# Minibinder mutations against an archaeal PUA-like domain protein

The binder covers a surface of helices, strands and loops, where patches of leucine, isoleucine and valine lie among polar and charged side chains. This surface belongs to the rRNA small subunit methyltransferase F RNA-binding PUA-like domain-containing protein of Candidatus Woesearchaeota, and the sequence shown may be a single domain of it. All structures and outcomes here are predictions from a structural model, unverified by measurement.

Target: MMKREFLRSREVKEFSRMVFEQWGAVPELFDKVVFVKSKDKIYIVNRDIERLDLGQLRINSYGIYIAELKNTQVRLSIEGSQLVGPVATKNIHEISESQLKDWLRGLDLSVDGNYDGFVILKCNGDFVGSGKFRDGVVFNYVPKARRLLDIH

Starting binder, 71 residues: ETPREKLKRIIKILRQYIIDLLINGPGGEKSISKEEAKELAKEAKELIKKYPDAKAAREMGQQYIDNVYNQ

Structure prediction before any mutation:
């Protein structure tokens, strides 16, 4: 069921274009690695992996999950935000330590600012993921089941 | 240095090691040795297991830790 495929050149260009549009830059690393897609998830791997049989390889042992495709937009993982955030020129928001704790618990964050699409969150020099911005809120990707536990 | 601060420092080192591995390959130049990286990944997993505050910081680098630990 889970099928893993190398991105073709056109698909890499399209992914890079989406990253550029959302955050204003693309890290140089993207020219030095190979991309693998599994459903909507994007991983980066070393170029030499293309010579190996993917069926015998454990992607989580040498691949880094960096992004999930959301229609025409990109949601970065925490590791993805650490790669893109340092070069990004827009759609980055600084949060407090208190907000970081809420974020890691799975809560949405109310933020001052005006952003488009997915926003990278930064706290004290650390990039801590991304979330969709809408109406003054950055939405968390944490499953609602964890939030139900906090209510009770 | 608190366990959380130590874990963050280890994660930054492991991230750079993984970036070097992604760019240069297994036989290429890296900031630390494979043996040093594996020891740091083991230490990171122990910090996460022992300390709740360190566990909260795990999300910042879990893939780097797991990738190195499983090499």
């Amino acid at each position: 069921m889970m099928k893993r495929e190398f991105l073709r050149s056109r698909e890499v260009k399209e992914f890079s274009r989406m990253v550029f549009e959302q955050w204003g830059a693309v890290p140089e690393l993207f020219d030095k690695v190979v991309f693998v897609k599994s459903k909507d998830k994007i991983y980066i791997v070393n170029r030499d992996i293309e010579r190996l049989d993917l069926g015998q390889l454990r992607i989580n042992s040498y691949g880094i999950y960096i992004a999930e495709l959301k229609n025409t937009q990109v949601r970065l993982s925490i590791e993805g935000s650490q790669l893109v955030g340092p070069v990004a020129t827009k759609n980055i928001h600084e949060i407090s330590e208190s907000q970081l704790k809420d974020w890691l618990r799975g809560l949405d964050l109310s933020v001052d600012g005006n952003y488009d699409g997915f926003v990278i969150l930064k706290c004290n020099g650390d990039f801590v993921g991304s979330g969709k911005f809408r109406d003054g809120v950055v939405f968390n990707y944490v499953p609602k089941a964890r939030r139900l536990l906090d209510i009770h | 240095e608190t366990p959380r601060e130590k874990l963050k420092r280890i994660i930054k080192i492991l991230r750079q090691y993984i970036i070097d591995l992604l760019i240069n390959g297994p036989g290429g130049e890296k900031s630390i040795s494979k043996e040093e990286a594996k020891e740091l990944a083991k230490e990171a997993k122990e910090l996460i297991k022992k300390y709740p505050d360190a566990k909260a910081a795990r999300e910042m680098g879990q893939q780097y830790i797991d990738n190195v630990y499983n090499q």

The binder engages the target through helix 1, helix 3 and helix 4. Each round mutates the reference, meaning the best design so far, and is compared with it.

## The surface around target Gln82

Round 1 combines R15T, M60F and G61Y. Binder Arg15 hydrogen-bonds to target Gln82, while Met60 bonds to Gln82 through its backbone and rests against target Asp126 and Val128. Binder Gly61 only grazes target Glu79. The combination is predicted to be strongly destabilizing for binding. The model finds no reliable pose, and the effect cannot be assigned to any one mutation.

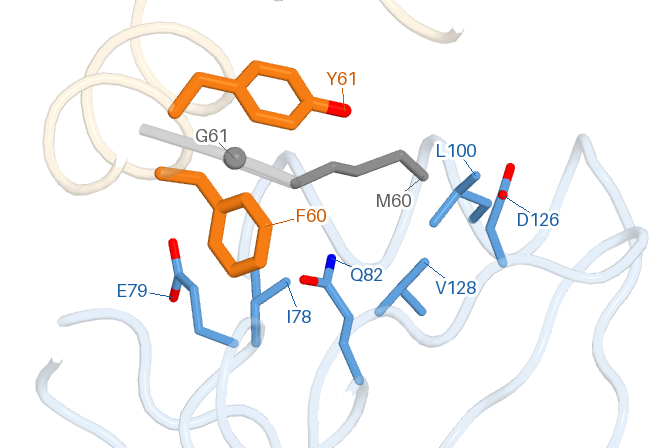
M60F and G61Y overlaid on the reference pose near target Glu79, Gln82 and Val128, with old side chains gray, new ones orange and target residues blue. In every panel, a dashed line is a polar contact in that particular model; the text follows the consensus of the predictions, so the two can differ.

Round 2 introduces I19A, L21I and M60N. Besides Met60, these replace binder Ile19, which brushes target Leu29 and Leu83, and Leu21, whose backbone bonds to target Asn46. We would expect binding to be far weaker than the reference's. The placement is again uncertain. Two hydrophobic side chains are trimmed or made polar, a plausible but unisolated cause.

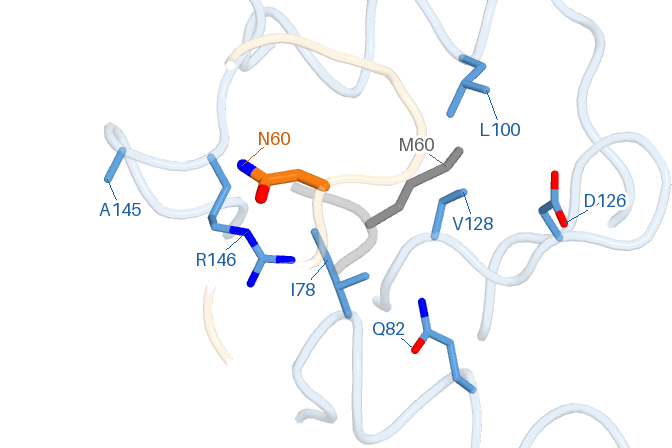
M60N near target Gln82, Leu100, Asp126 and Val128.

## The strand at target Ile44 and the contacts of helices 3 and 4

Round 3 tests L22H. Binder Leu22 lies against target Ile44 and Val45, with a backbone hydrogen bond to Asn46. The variant is predicted to associate less readily than the reference. His22 keeps those neighbors and bonds to the backbone of target Asn46 and Arg47, while binder Leu21 loses its bond to Asn46. A polar ring probably suits this aliphatic patch less well than leucine.

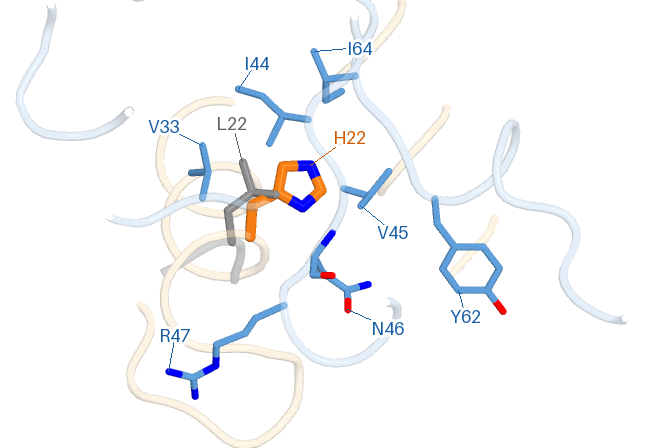
L22H beside target Ile44, Val45, Asn46 and Arg47.

Round 4 makes Y64M in helix 4, where binder Tyr64 contacts target Ile64 and Glu79 and hydrogen-bonds to Gln82. The model indicates impaired binding. Met64 makes only glancing contact with Glu79 and Gln82, and new interactions at binder Glu59 and Asn67 do not compensate. The flexible chain appears to cover target Ile64 less effectively than a flat ring.

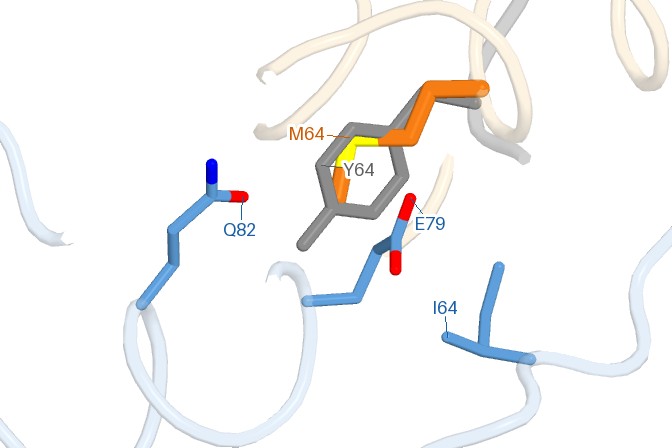
Y64M with target Ile64, Glu79 and Gln82.

Round 5 applies M60N alone, replacing the binder methionine that sits against target Asp126 and Val128. The result is a predicted loss in affinity. Asn60 retains the backbone bond to target Gln82 but gives up the side-chain packing, and a new salt bridge from binder Glu59 to target Arg146 does not offset it. Asparagine is probably too short and polar for this site.

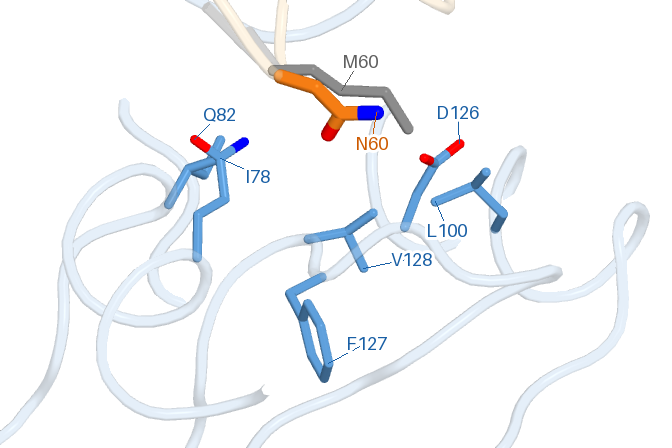
M60N among target Ile78, Gln82, Leu100 and Val128.

Round 6 tests L22W, at the binder leucine that touches target Ile44 and Val45. The mutation is predicted to be stabilizing for binding. Trp22 spans target Leu29, Val33, Ile44, Ile64 and Leu83, so the large indole likely fills a hydrophobic pocket that leucine only partly occupies. Binder Leu21 trades its hydrogen bond to target Asn46 for packing, and Pro26 meets target Asp48. L22W is carried forward as the new reference.

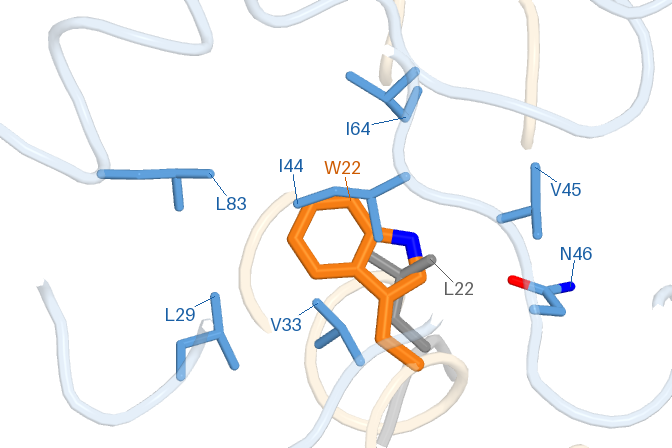
L22W among target Leu29, Val33, Ile44, Ile64 and Leu83.

## The pocket at target Leu29 and the neighboring surface

Round 7 makes W22K, replacing the binder indole that lies between target Leu29, Ile44 and their neighbors. We would expect binding far weaker than the reference's. No dependable pose emerges. Lysine offers much less nonpolar surface and would bring a charge into a hydrophobic pocket, which likely explains the size of the effect.

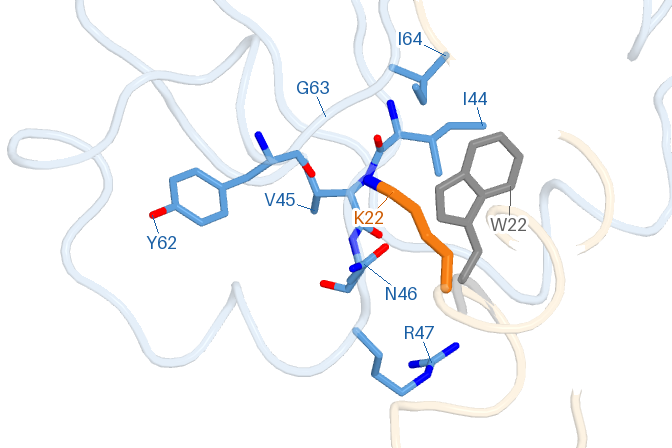
W22K overlaid on the reference pose near target Ile44, Val45, Asn46 and Ile64.

Round 8 combines R15Y, I18S and G61M. In the reference, binder Arg15 bonds to the backbone of target Gln82, Ile18 contacts target Ile64, and Gly61 skims target Glu79. The variant is predicted to associate much less readily. Its position on the target is unresolved. Losing the arginine or crowding the glycine site could each contribute.

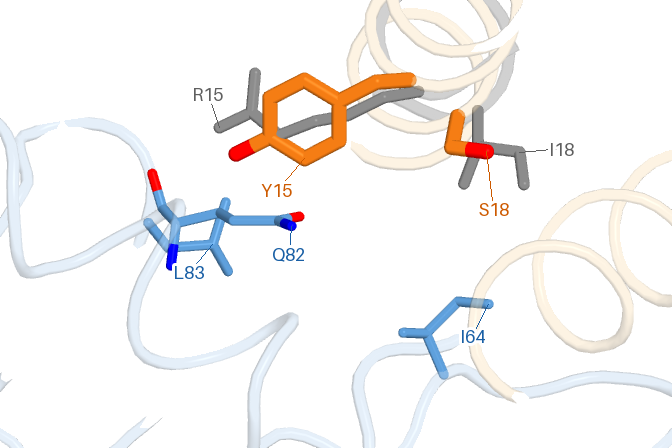
R15Y and I18S overlaid on the reference pose beside target Ile64, Gln82 and Leu83.

Round 9 introduces W22L, E59S and Q63D. Binder Trp22 occupies the pocket, and Glu59 forms a salt bridge with target Arg146. Binder Gln63 lies against target Ile64, Tyr65 and Glu79, hydrogen-bonding to Glu79 and the Tyr65 backbone. The model points to impaired binding.

Leu22 falls back to target Ile44 and Val45, while Ser59 touches target Leu104 and bonds to the Arg146 backbone. Asp63 pairs with Arg146 but loses the glutamine's hydrogen bonds and sits near the like-charged Glu79. That repulsion may add to the cost of reversing round 6.

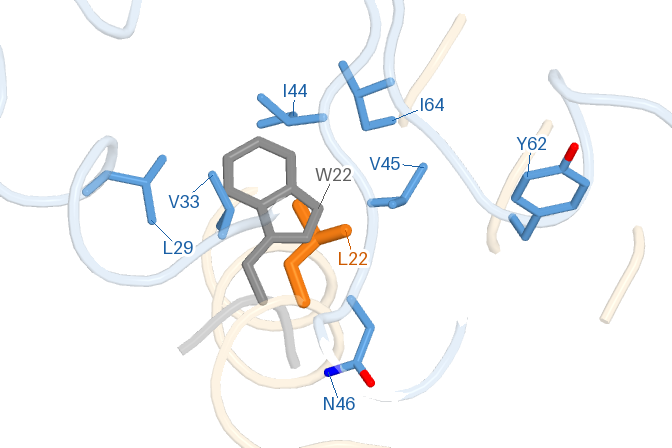
W22L with target Leu29, Val33, Ile44, Val45 and Ile64.

## The patches at target Val128 and Ile64

Round 10 tests M60F alone, at the binder methionine adjoining target Asp126 and Val128. Computed affinity is essentially unchanged. Phe60 keeps the backbone bond to target Gln82 and contacts Leu100 and Val128, apparently exchanging one adequate hydrophobic fit for another. The mutation is not retained, but its tolerance here suggests that it does not by itself account for round 1.

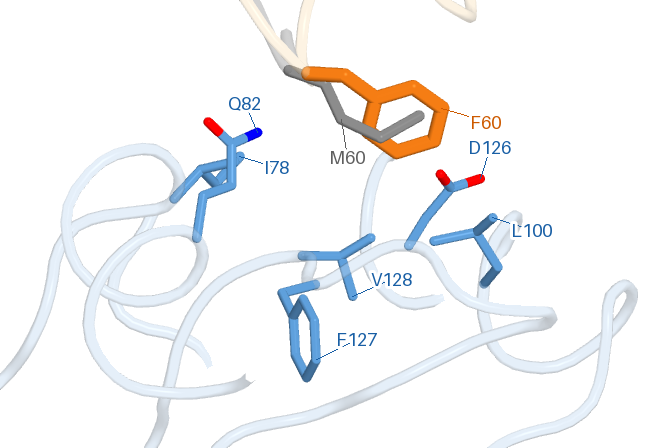
M60F among target Gln82, Leu100, Asp126 and Val128.

Round 11 makes I18A, shortening a binder side chain that touches target Ile64. The mutation is predicted to be about neutral for binding, and the reference stands. Ala18 has no persistent target contact, and binder Tyr64 loses its hydrogen bond to target Gln82. Binder Leu21 and Asn67 gain bonds to the target backbone. The lost interactions seem to be either minor or replaceable.

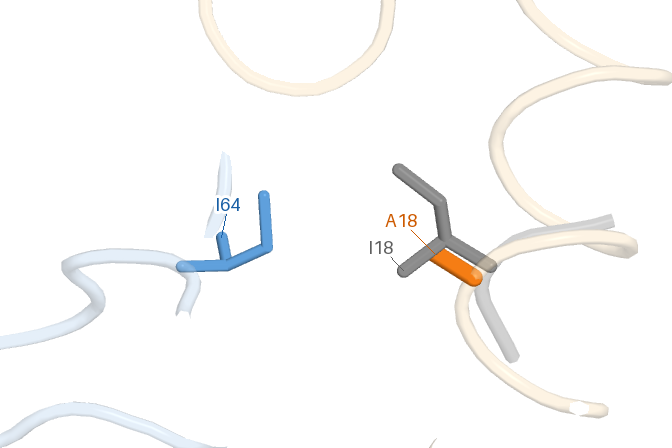
I18A beside target Ile64.

Round 12 tests M60Y, again replacing the binder methionine next to target Asp126 and Val128. We would expect much weaker binding than the reference's. The model cannot place the variant with confidence. Tyrosine differs from the tolerated phenylalanine only by a hydroxyl, so the site may lack room or a hydrogen-bond partner for that group.

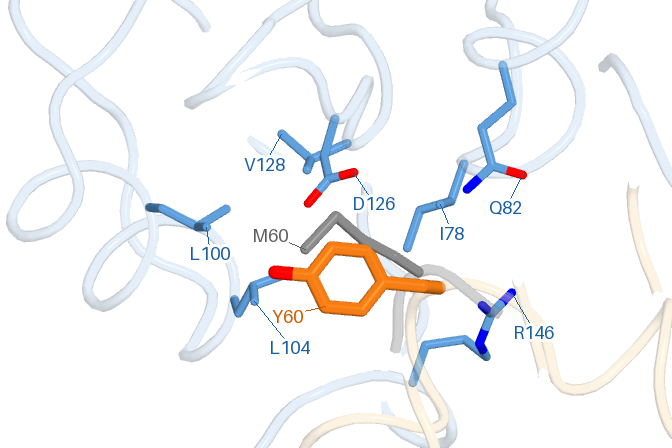
M60Y near target Ile78, Leu100, Leu104 and Val128.

Round 13 combines R15P, I19L and Q63E. Binder Arg15 bonds to the backbone of target Gln82, Ile19 lightly touches target Leu29, and Gln63 bonds to target Tyr65 and Glu79. The variant is predicted to associate far less readily, and it has no well-defined pose. Proline may disrupt helix 1, and glutamate would place a negative charge near Glu79, but their effects are not separated.

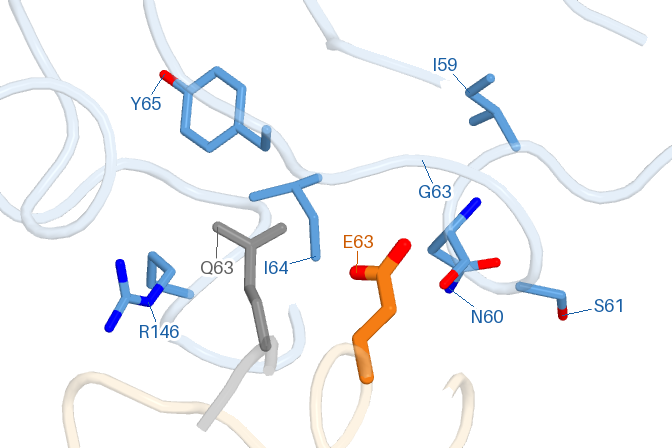
Q63E overlaid on the reference pose near target Gly63, Ile64, Tyr65 and Arg146.

## The helix 1 face and its flanks

Round 14 makes W22V, replacing the binder ring that reaches from target Ile44 to Leu29 and Leu83. Modelled binding is impaired. Val22 contacts target Val33, Ile44, Val45 and Ile64 but falls short of Leu29 and Leu83. A new salt bridge from binder Lys12 to target Asp126 does not make up the difference. As with leucine, hydrophobicity without bulk seems to leave the pocket underfilled.

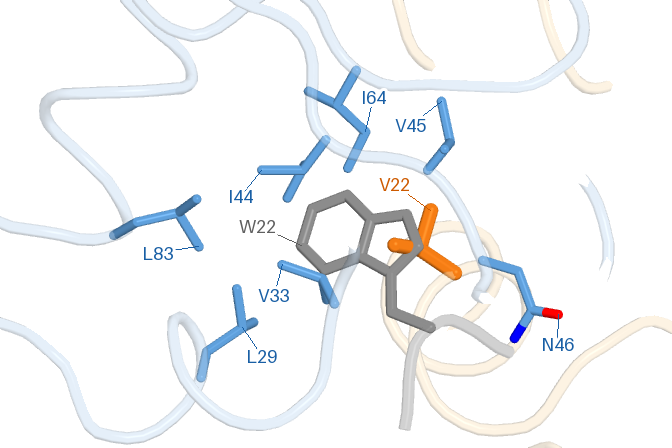
W22V among target Leu29, Val33, Ile44, Ile64 and Leu83.

Round 15 introduces R15N, W22L and Q63S. These replace the binder residues that engage, respectively, the target's Gln82 backbone, its hydrophobic pocket, and its Tyr65 and Glu79. A large loss in affinity is predicted. Asn15 hardly reaches Gln82, and Leu22 retreats to target Ile44 and Val45. Ser63 still bonds to Glu79 but leaves target Ile64 and Tyr65. Shortening all three side chains probably compounds the losses.

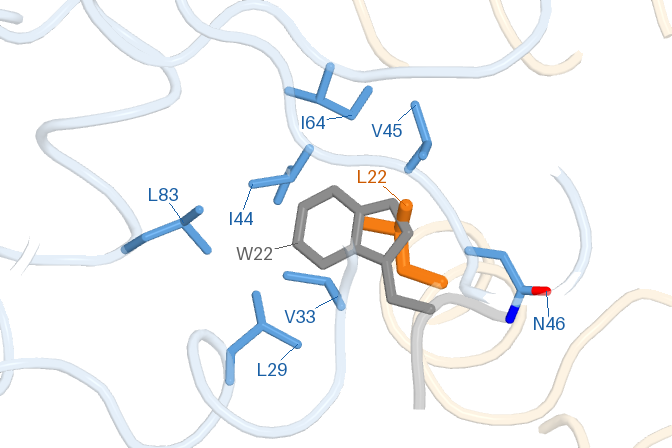
W22L beside target Ile44, Val45, Asn46 and Ile64.

Round 16 combines R4N, K8G and I23L. In the reference, binder Arg4 has no consistent target contact, Lys8 forms a salt bridge with target Asp126, and Ile23 rests on target Leu29 and Lys32. The set is predicted to be destabilizing for binding. Leu23 preserves its contacts, while Asn4 and Gly8 make no lasting ones. K8G is the likeliest contributor, since it removes the salt bridge and glycine tends to weaken helices, though it is not tested alone.

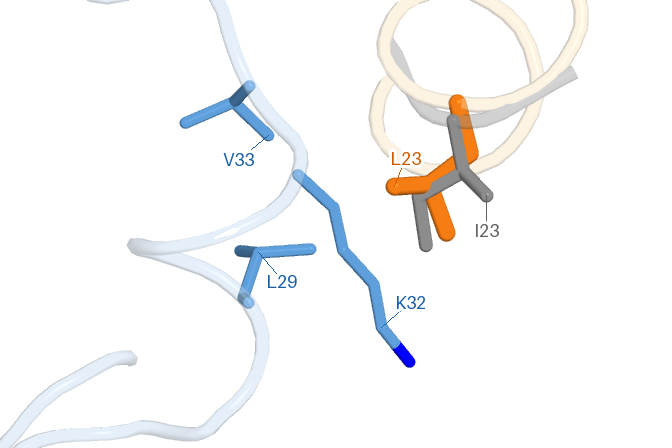
I23L with target Leu29, Lys32 and Val33.

## The surface from target Asp126 to Arg146

Round 17 tests E59L. Binder Glu59 engages target Arg146 through a salt bridge and a backbone hydrogen bond. We would expect binding on par with the reference's, and the mutation is not kept. Leu59 preserves the backbone bond and lies against target Leu104, Arg146 and Leu148. Nonpolar contact appears able to substitute for the charge pair.

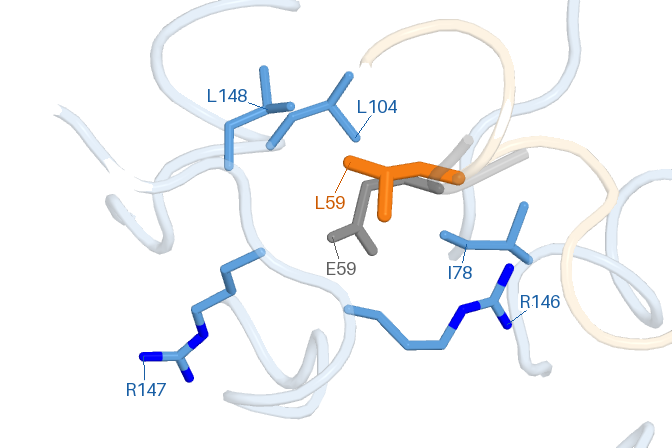
E59L among target Leu104, Arg146 and Leu148.

Round 18 makes K8E, reversing the charge of the binder lysine paired with target Asp126. The variant is predicted to associate less readily than the reference. Glu8 makes no sustained target contact, and binder Ile18 loses touch with target Ile64. Together with round 16, this suggests that a positive charge opposite Asp126 is useful.

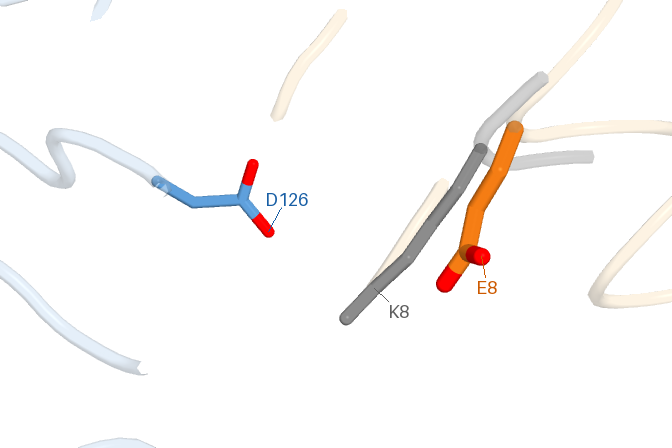
K8E with target Asp126.

Round 19 combines E59S, M60F and Y64F. Binder Glu59 pairs with target Arg146, and Met60 contacts target Asp126 and Val128. Binder Tyr64 lies against target Ile64 and Glu79 and bonds to Gln82. The model indicates improved binding, and all three mutations are carried forward.

Ser59 touches target Leu104 and bonds to the Arg146 backbone, while Phe60 reaches target Leu100, Leu104 and Val128. Phe64 keeps the ring contacts without the hydrogen bond, and the backbone of binder Gln62 gains a bond to target Glu79. Closer packing around Leu104 may contribute, but M60F alone is neutral in the model and the other two are never isolated, so the credit belongs to the set.

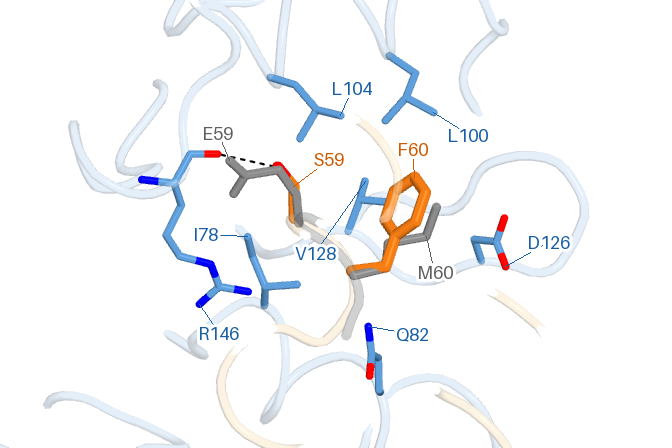
M60F and E59S near target Leu100, Leu104, Val128 and Arg146.

## The resulting interface

The best design overall is that of round 19, which differs from the start by L22W, E59S, M60F and Y64F. Its modelled interface is confident, and its predicted binding is far stronger than the starting design's.

Final binder: ETPREKLKRIIKILRQYIIDLWINGPGGEKSISKEEAKELAKEAKELIKKYPDAKAARSFGQQFIDNVYNQ

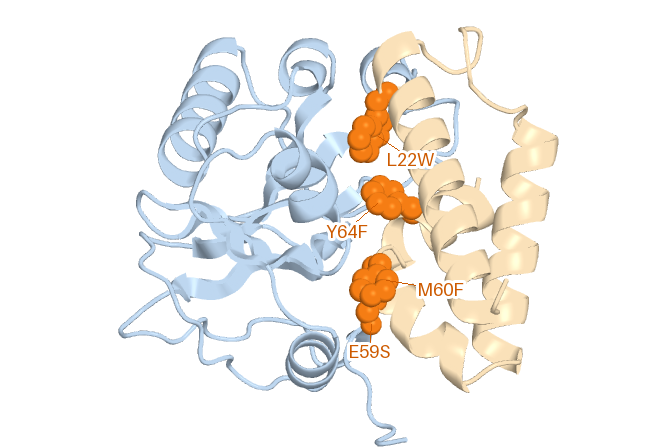
The final complex, with the target pale blue, the binder pale orange and the side chains that differ from the start shown as orange spheres.

The predictions favor a large hydrophobic ring at binder position 22, where tryptophan fills the pocket of target Leu29, Val33, Ile44, Ile64 and Leu83. Smaller, polar and especially charged replacements fare worse. Position 60 favors methionine or phenylalanine against target Val128, while asparagine and particularly tyrosine are to be avoided. Position 64 favors an aromatic ring over methionine, and the hydroxyl appears dispensable.

Around these anchors, the predictions favor lysine over glutamate at binder position 8, opposite target Asp126. They also support keeping binder Arg15 near target Gln82, Gly61 in the loop, and the uncharged Gln63 beside target Glu79, although these three are changed only in combinations. Positions 18 and 59 appear more permissive, with alanine tolerated at the first and glutamate, leucine or serine at the second.